The target is a CoA-binding domain-containing protein from the Terrabacteria group, and the binder is a helical minibinder of 71 residues.

Target sequence: MVSRERLDEFIRAHRWAVVGASEDRSKFGNITYRELLSRGKEVYPVNPKAERVEGATCYPSLTALPQPVDRVLIVVPPKQGEAVVKEALEAGVDKVWFQPGAESDEALAYCEAHGMEAIAGHCILRTR

Starting binder sequence: MLEIYKKYKEEYKNDEDAPFALMQLAFRLNIDGILSKEEALEFGKFVAREYVKDPDKREKAIEKVEEAFNQ

Here is the predicted structure of the unmutated complex.
Amino acid sequence: MVSRERLDEFIRAHRWAVVGASEDRSKFGNITYRELLSRGKEVYPVNPKAERVEGATCYPSLTALPQPVDRVLIVVPPKQGEAVVKEALEAGVDKVWFQPGAESDEALAYCEAHGMEAIAGHCILRTR
Amino acid sequence: MLEIYKKYKEEYKNDEDAPFALMQLAFRLNIDGILSKEEALEFGKFVAREYVKDPDKREKAIEKVEEAFNQ
């Protein structure tokens, strides 16, 4: 179980990527992207199927980002989430946040095996 | 029976990621004040019951939904 202090420290990071960001404002990938921006974060949308999100350049992958990020928020179905954590490690990011339902036993095991910190079971919108 | 769940299930019937999208919707509806925590939890359980066919995986999914709403 992750302590409240650990969650607070995790969320205080400034530069984030949102994997699963979307132009569709009804989807959680868009909602979380805009929420992190409203908290004053520097946020990069990542989605191989989109060129722009909310007027910002959307990147096809974490390895395509123009600079490293401190945290990755994962807002994709669990089938895709394992590939995202592998890509995060390749891009040099060792701290990831799964939206509830995005995690899988395989992705969490991968994170543990490679010394990556993973937050699961917590909704970023409900966490300050 | 949760009528709001039936409404949104119908709206998302053509979304290939419907179970994931509906699960995220449960959190959004709670945060927006449309559903109480208990109502949003029941919404998430309906998603698990309807989309996860394997009984063991379904019970695990329900447990994860409970954990996520109870922090």

The target site combines a nonpolar stretch (V75 to P77 and P100 to A102) with helical residues such as F28, I31, L125 and R126, and polar loops lie nearby. The starting binder meets it mainly with helix 2, helped by helix 4. Every structure and effect on binding here is computed, and none is measured. Each variant mutates the incumbent, the best binder so far.

## Variant 1

Tell me if F to W at position 20, with Q to K at 71, compromises predicted binding. Binder F20 rests on the target's V75, V76, P77, G101 and A102, and Q71 on its H122.

Prediction: Yes, binding is compromised, and the incumbent stays. No reliable pose emerges. Tryptophan may fit the nonpolar patch poorly, though the lysine could also be responsible.

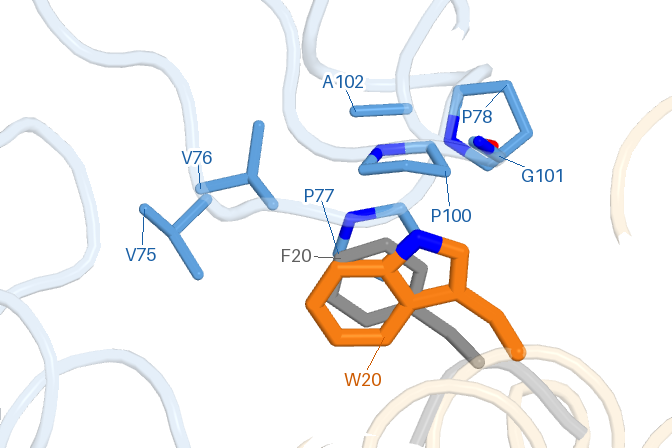
F to W at 20 near target V75 to P78 and P100 to A102, with the old side chain gray, the new one orange and the target blue. In every panel, a dashed line is a polar contact in that particular model; a bond that most other predictions lack is treated as absent in the text.

## Variant 2

Good or bad for binding: Q to A at position 24, with K to E at 57? Binder Q24 touches target F28 and hydrogen-bonds to Q99 and the P100 backbone. K57 has no lasting contact.

Prediction: Bad, so the pair is dropped. The binder's placement becomes uncertain. Alanine cannot make glutamine's hydrogen bonds, which may matter in this particular sequence.

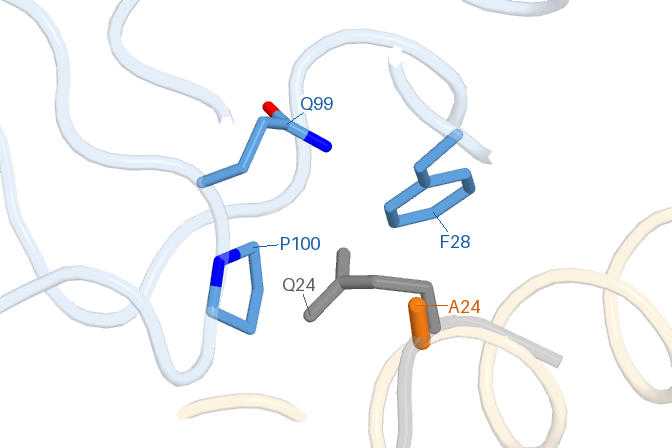
Q to A at 24, with target F28, Q99 and P100.

## Variant 3

True or false: Q to R at position 24, with F to M at 69, would boost predicted affinity. Q24 bonds to the target's Q99 and P100, while binder F69 only grazes its R126.

Prediction: False; affinity falls steeply, and neither mutation is kept. There is no trustworthy pose. A long, charged arginine may be hard to accommodate beside target F28, but it is not tested alone.

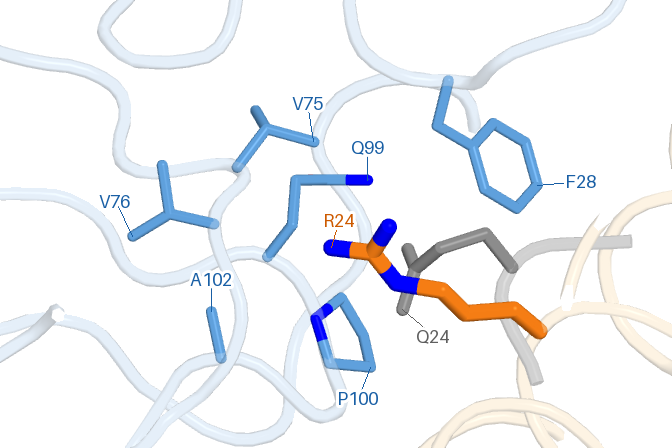
Q to R at 24, with target F28, V75, V76, Q99, P100 and A102.

## Variant 4

True or false: F to L at position 27, with Q to N at 71, would outperform the incumbent. Binder F27 lies against target P100, C123 and R126, and Q71 against H122.

Prediction: True, and this becomes the incumbent. L27 keeps P100 and C123 and exchanges R126 for target F28. N71 still touches H122, hydrogen-bonds to the target's G121 backbone and uses its own backbone to bond to R126. Binder E67 also reaches G121. Both smaller side chains may let the helices seat more closely.

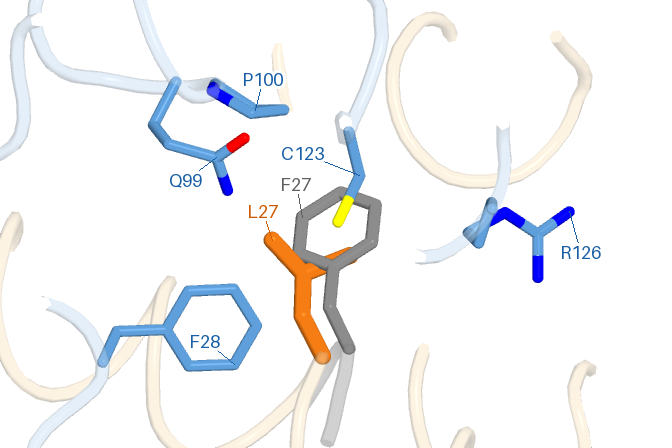
F to L at 27, with target F28, Q99, P100, C123 and R126.

## Variant 5

Tell me if M to L at position 23, with F to Y at 69, compromises predicted binding. Binder M23 brushes target P100, and the F69 backbone now bonds to target R126.

Prediction: Yes, it weakens binding and is discarded. L23 makes no steady contact, and Y69 only skims R126. Binder K64 loses a salt bridge to target E103, and N71 its bond to R126, suggesting a shift in helix 4.

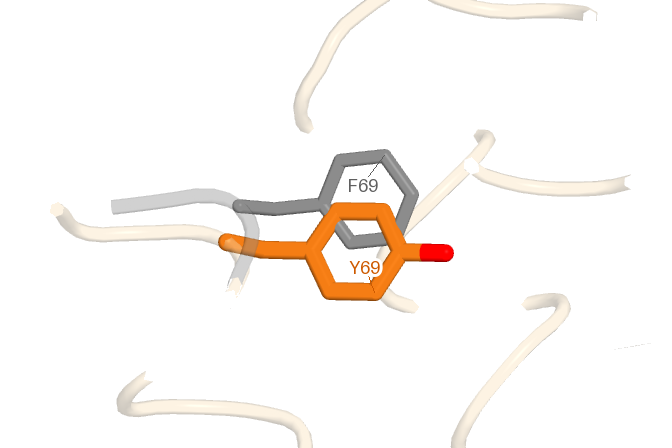
F to Y at 69, with no target residue near enough to draw.

## Variant 6

Good or bad for binding: A to Q at position 21, Q to A at 24 and F to L at 69? A21 has no regular partner, Q24 meets target F28, Q99 and P100, and F69 bonds through its backbone to target R126.

Prediction: Good, and all three carry forward. Q21 reaches target K27, A24 retains F28, and L69 brushes R126. Binder D15 and E16 gain salt bridges to target K27 and K49, while E67 loosens from G121 and N71 loses R126. The new charge pairs may offset the lost hydrogen bonds. A24 also appears in variant 2, so its effect seems to depend on the accompanying residues.

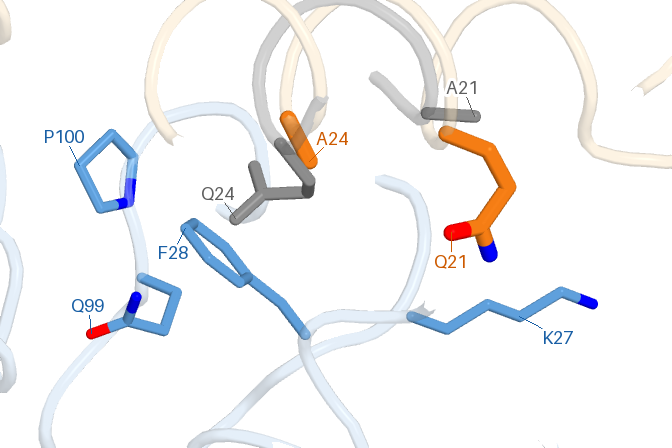
Q to A at 24 and A to Q at 21, with target K27, F28, Q99 and P100.

## Variant 7

True or false: F to M at position 20, with R to H at 28, would boost predicted affinity. F20 covers the target's nonpolar patch. Binder R28 begins the run on target F28 and I31, hydrogen-bonded to the S26 backbone.

Prediction: False; affinity drops sharply, and the incumbent stands. The model finds no convincing pose. Flexible methionine may replace a flat ring poorly, and histidine may contribute to the loss.

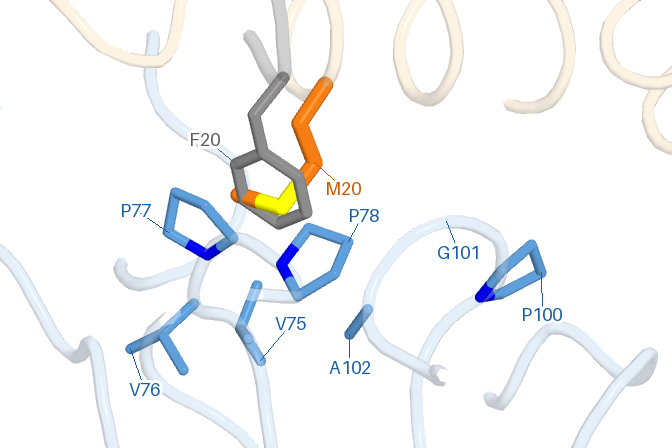
F to M at 20, with target V75 to P78 and P100 to A102.

## Variant 8

True or false: L to R at position 27, with L to I at 69, would outperform the incumbent. L27 sits on target P100 and C123, and L69 hardly reaches target R126.

Prediction: False, it would underperform badly and is rejected. The pose is uncertain. Arginine plausibly brings an unwelcome charge onto a nonpolar surface near target R126, though the isoleucine's share is unknown.

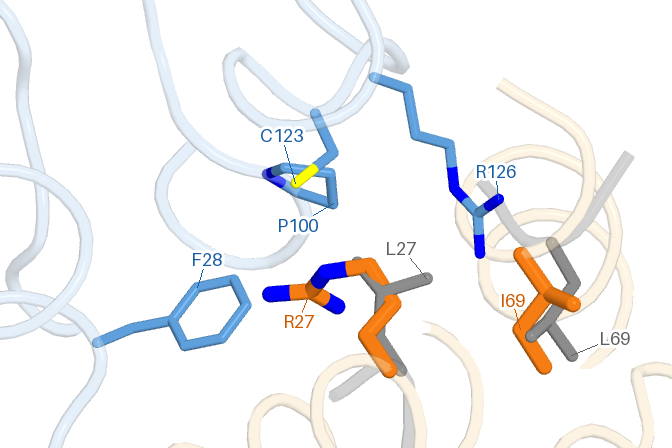
L to R at 27 and L to I at 69, with target F28, P100, C123 and R126.

## Variant 9

Tell me if D to H at position 15, with D to N at 17, compromises predicted binding. In a binder loop, D15 forms a salt bridge with target K27, and D17 touches target P77.

Prediction: Yes, binding suffers, so both aspartates stay. H15 touches and hydrogen-bonds to K27, and N17 keeps P77. With the partners preserved, the likely cost is the loss of negative charge near the target's lysines.

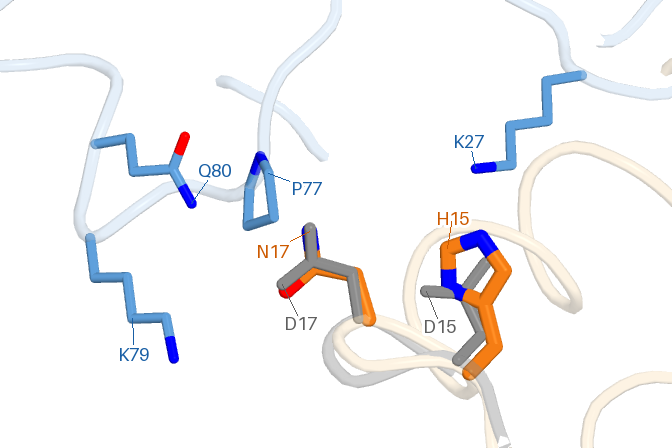
D to N at 17 and D to H at 15, with target K27, P77, K79 and Q80.

## Variant 10

Good or bad for binding: M to Q at position 23, with E to K at 67? M23 has no steady contact, and E67 on helix 4 only grazes target G121.

Prediction: Good, giving a new incumbent. Q23 has no partner either, but K67 settles against G121, and binder K64 hydrogen-bonds to the target's E103 backbone. A more positive helix 4 may suit this acidic neighbourhood, although neither mutation is isolated.

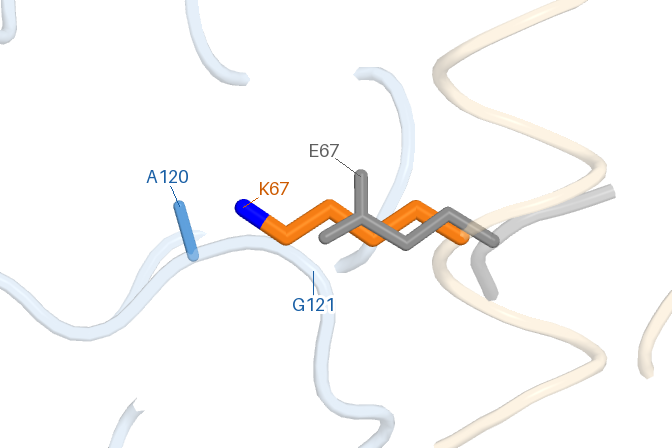
E to K at 67, with target A120 and G121.

## Variant 11

True or false: D to S at position 15, F to H at 20 and A to H at 68 would boost predicted affinity. D15 pairs with target K27, F20 covers the nonpolar patch, and A68 touches target P100.

Prediction: False; affinity goes far down, and all three are dropped. No dependable pose results. Losing a charge pair, making the ring polar and crowding P100 could each contribute.

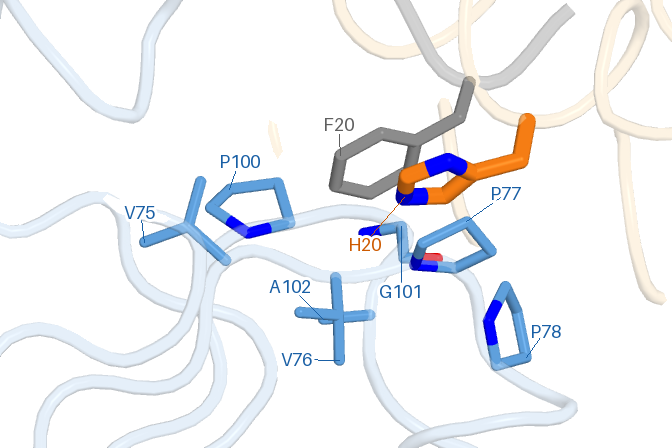
F to H at 20, with target V75 to P78 and P100 to A102.

## Variant 12

True or false: F to L at position 20, with A to E at 68, would outperform the incumbent. F20 spans the target's V75 to P77, G101 and A102, while A68 rests on its P100.

Prediction: False, it would trail by a wide margin and is set aside. The binder cannot be placed with confidence. Leucine may fill the patch less well, and glutamate puts bulk and charge beside a proline.

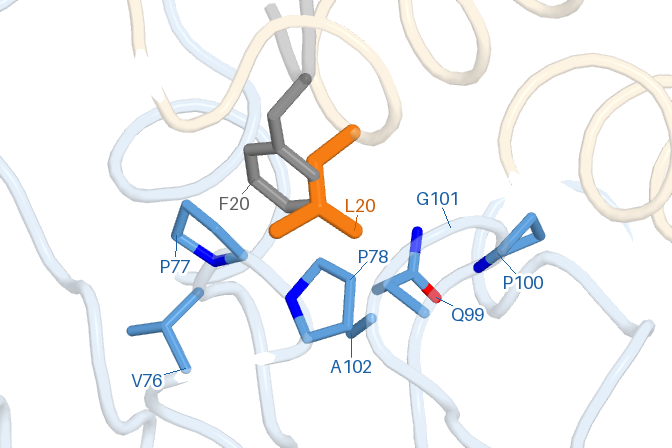
F to L at 20, laid onto the earlier design's pose, with target V76 to P78 and Q99 to A102.

## Variant 13

Tell me if K to Y at position 67, with N to Y at 71, compromises predicted binding. K67 touches target G121, and N71 bonds to that residue's backbone and touches H122.

Prediction: Yes, binding is weaker, and the incumbent remains. Y67 meets G121 and H122, hydrogen-bonding to the latter. Y71 touches target M1 and makes a backbone bond to H122. Binder K64 swaps its hydrogen bond to target E103 for a salt bridge, and binder I31 loses target C123. The new contacts may not repay the loss of asparagine's bond to G121.

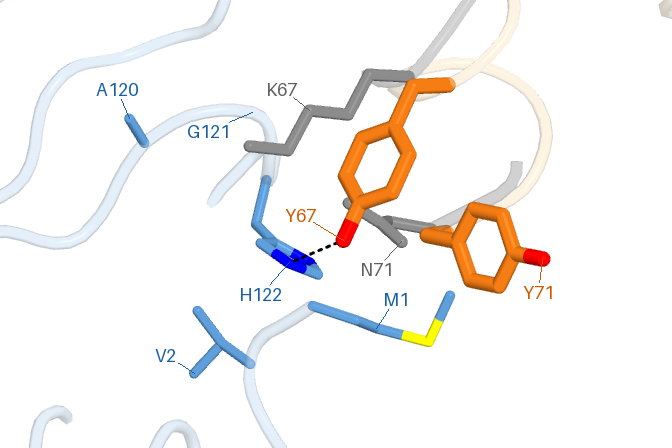
N to Y at 71 and K to Y at 67, with target M1, V2, A120, G121 and H122.

## Variant 14

Good or bad for binding: R to L at position 28, with K to E at 57? R28 now lies on target F28 and I31 without a hydrogen bond, and K57 has no lasting contact.

Prediction: Good, and both are adopted. L28 keeps the same partners, E57 has none, and binder I31 slips off target C123. Leucine probably suits these hydrophobic residues better than a charged side chain, though E57 may also help.

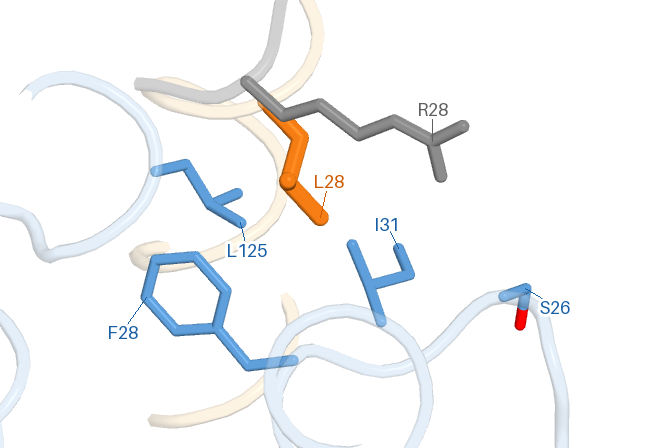
R to L at 28, with target S26, F28, I31 and L125.

## Variant 15

True or false: E to K at position 11, with L to T at 25, would boost predicted affinity. Neither E11 on helix 1 nor L25 on helix 2 steadily touches the target.

Prediction: True, affinity goes up, and the variant takes over. K11 hydrogen-bonds to target S26, T25 makes no steady contact, and binder L27 loses target C123. The new bond, and a positive charge near target D24, may explain the pair's gain.

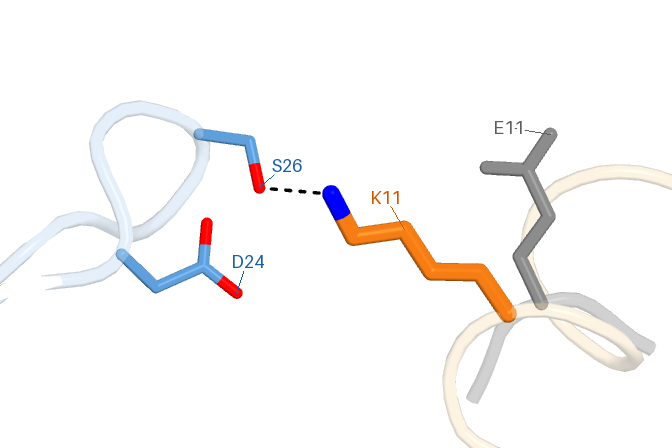
E to K at 11, with target D24 and S26.

## Variant 16

True or false: E to P at position 16, with P to A at 19, would outperform the incumbent. Binder E16 forms a salt bridge with target K49, and P19 has no regular partner.

Prediction: False, the two would roughly tie, so the incumbent stays. Neither new residue holds a contact. The K49 bridge may be worth little, or the changed backbone may compensate.

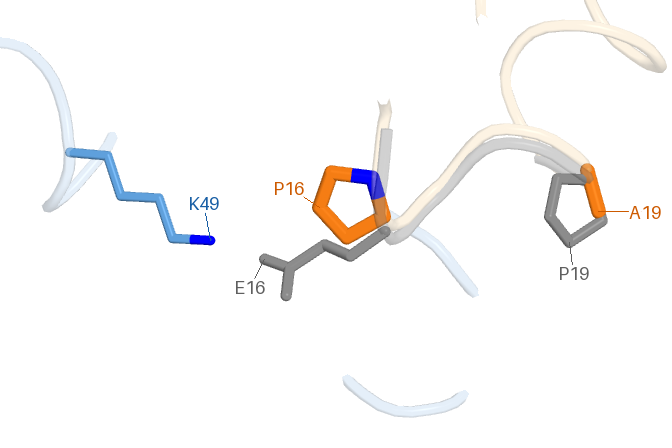
E to P at 16 and P to A at 19, with target K49.

## Variant 17

Tell me if K to Y at position 60, with N to L at 71, compromises predicted binding. Binder K60 forms a salt bridge with target D105, and N71 engages target G121 and H122.

Prediction: Yes, binding is compromised, and neither is kept. Y60 touches and hydrogen-bonds to D105 but lacks the charge, while L71 loses both partners. Either loss could account for the decline.

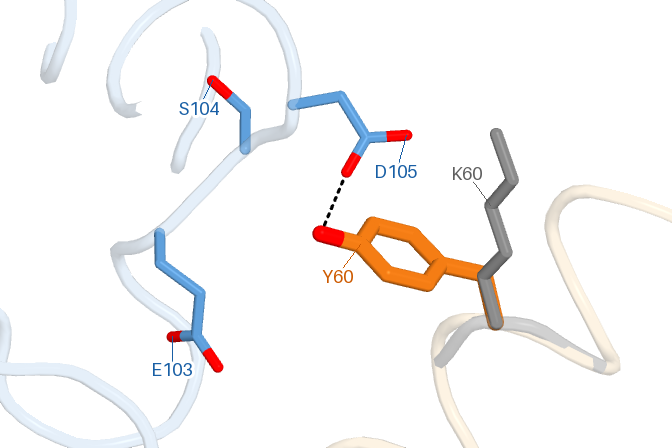
K to Y at 60, with target E103, S104 and D105.

## The resulting design

Variant 15 is the best overall, with a confidently modelled interface and far better predicted binding than the start. It carries the mutations of variants 4, 6, 10, 14 and 15.

Final binder sequence: MLEIYKKYKEKYKNDEDAPFQLQATALLLNIDGILSKEEALEFGKFVAREYVKDPDEREKAIEKVEKALNN

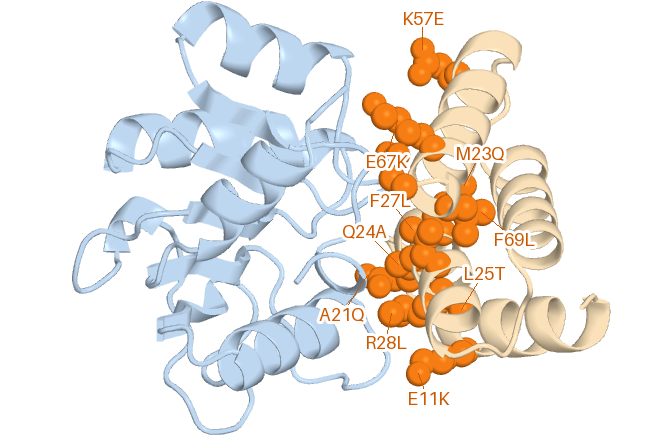
The final complex, with the target pale blue, the binder pale orange and side chains that differ from the start as orange spheres.

## What this target wants

The predictions favor a nonpolar centre on helix 2. Phenylalanine at binder position 20 covers target V75 to P77, G101 and A102. Alanine at 24 and leucines at 27 and 28 gather around target F28, while isoleucine at 31 meets L125 and R126. On helix 4, a small alanine at 68 fits against target P100.

Around this centre they favor matched polar partners: aspartate at 15 for target K27, lysine at 11 for S26, and lysines at 60, 64 and 67 for D105, E103 and G121. Asparagines at 30 and 71 hydrogen-bond to target R126 and the G121 backbone. The salt bridge from position 16 appears dispensable.

The predictions disfavor replacing F20, putting arginine at 24 or 27, enlarging A68, neutralizing both loop aspartates, or trading N71 for tyrosine or leucine. Every mutation is tested alongside others, so these preferences are inferred from combinations.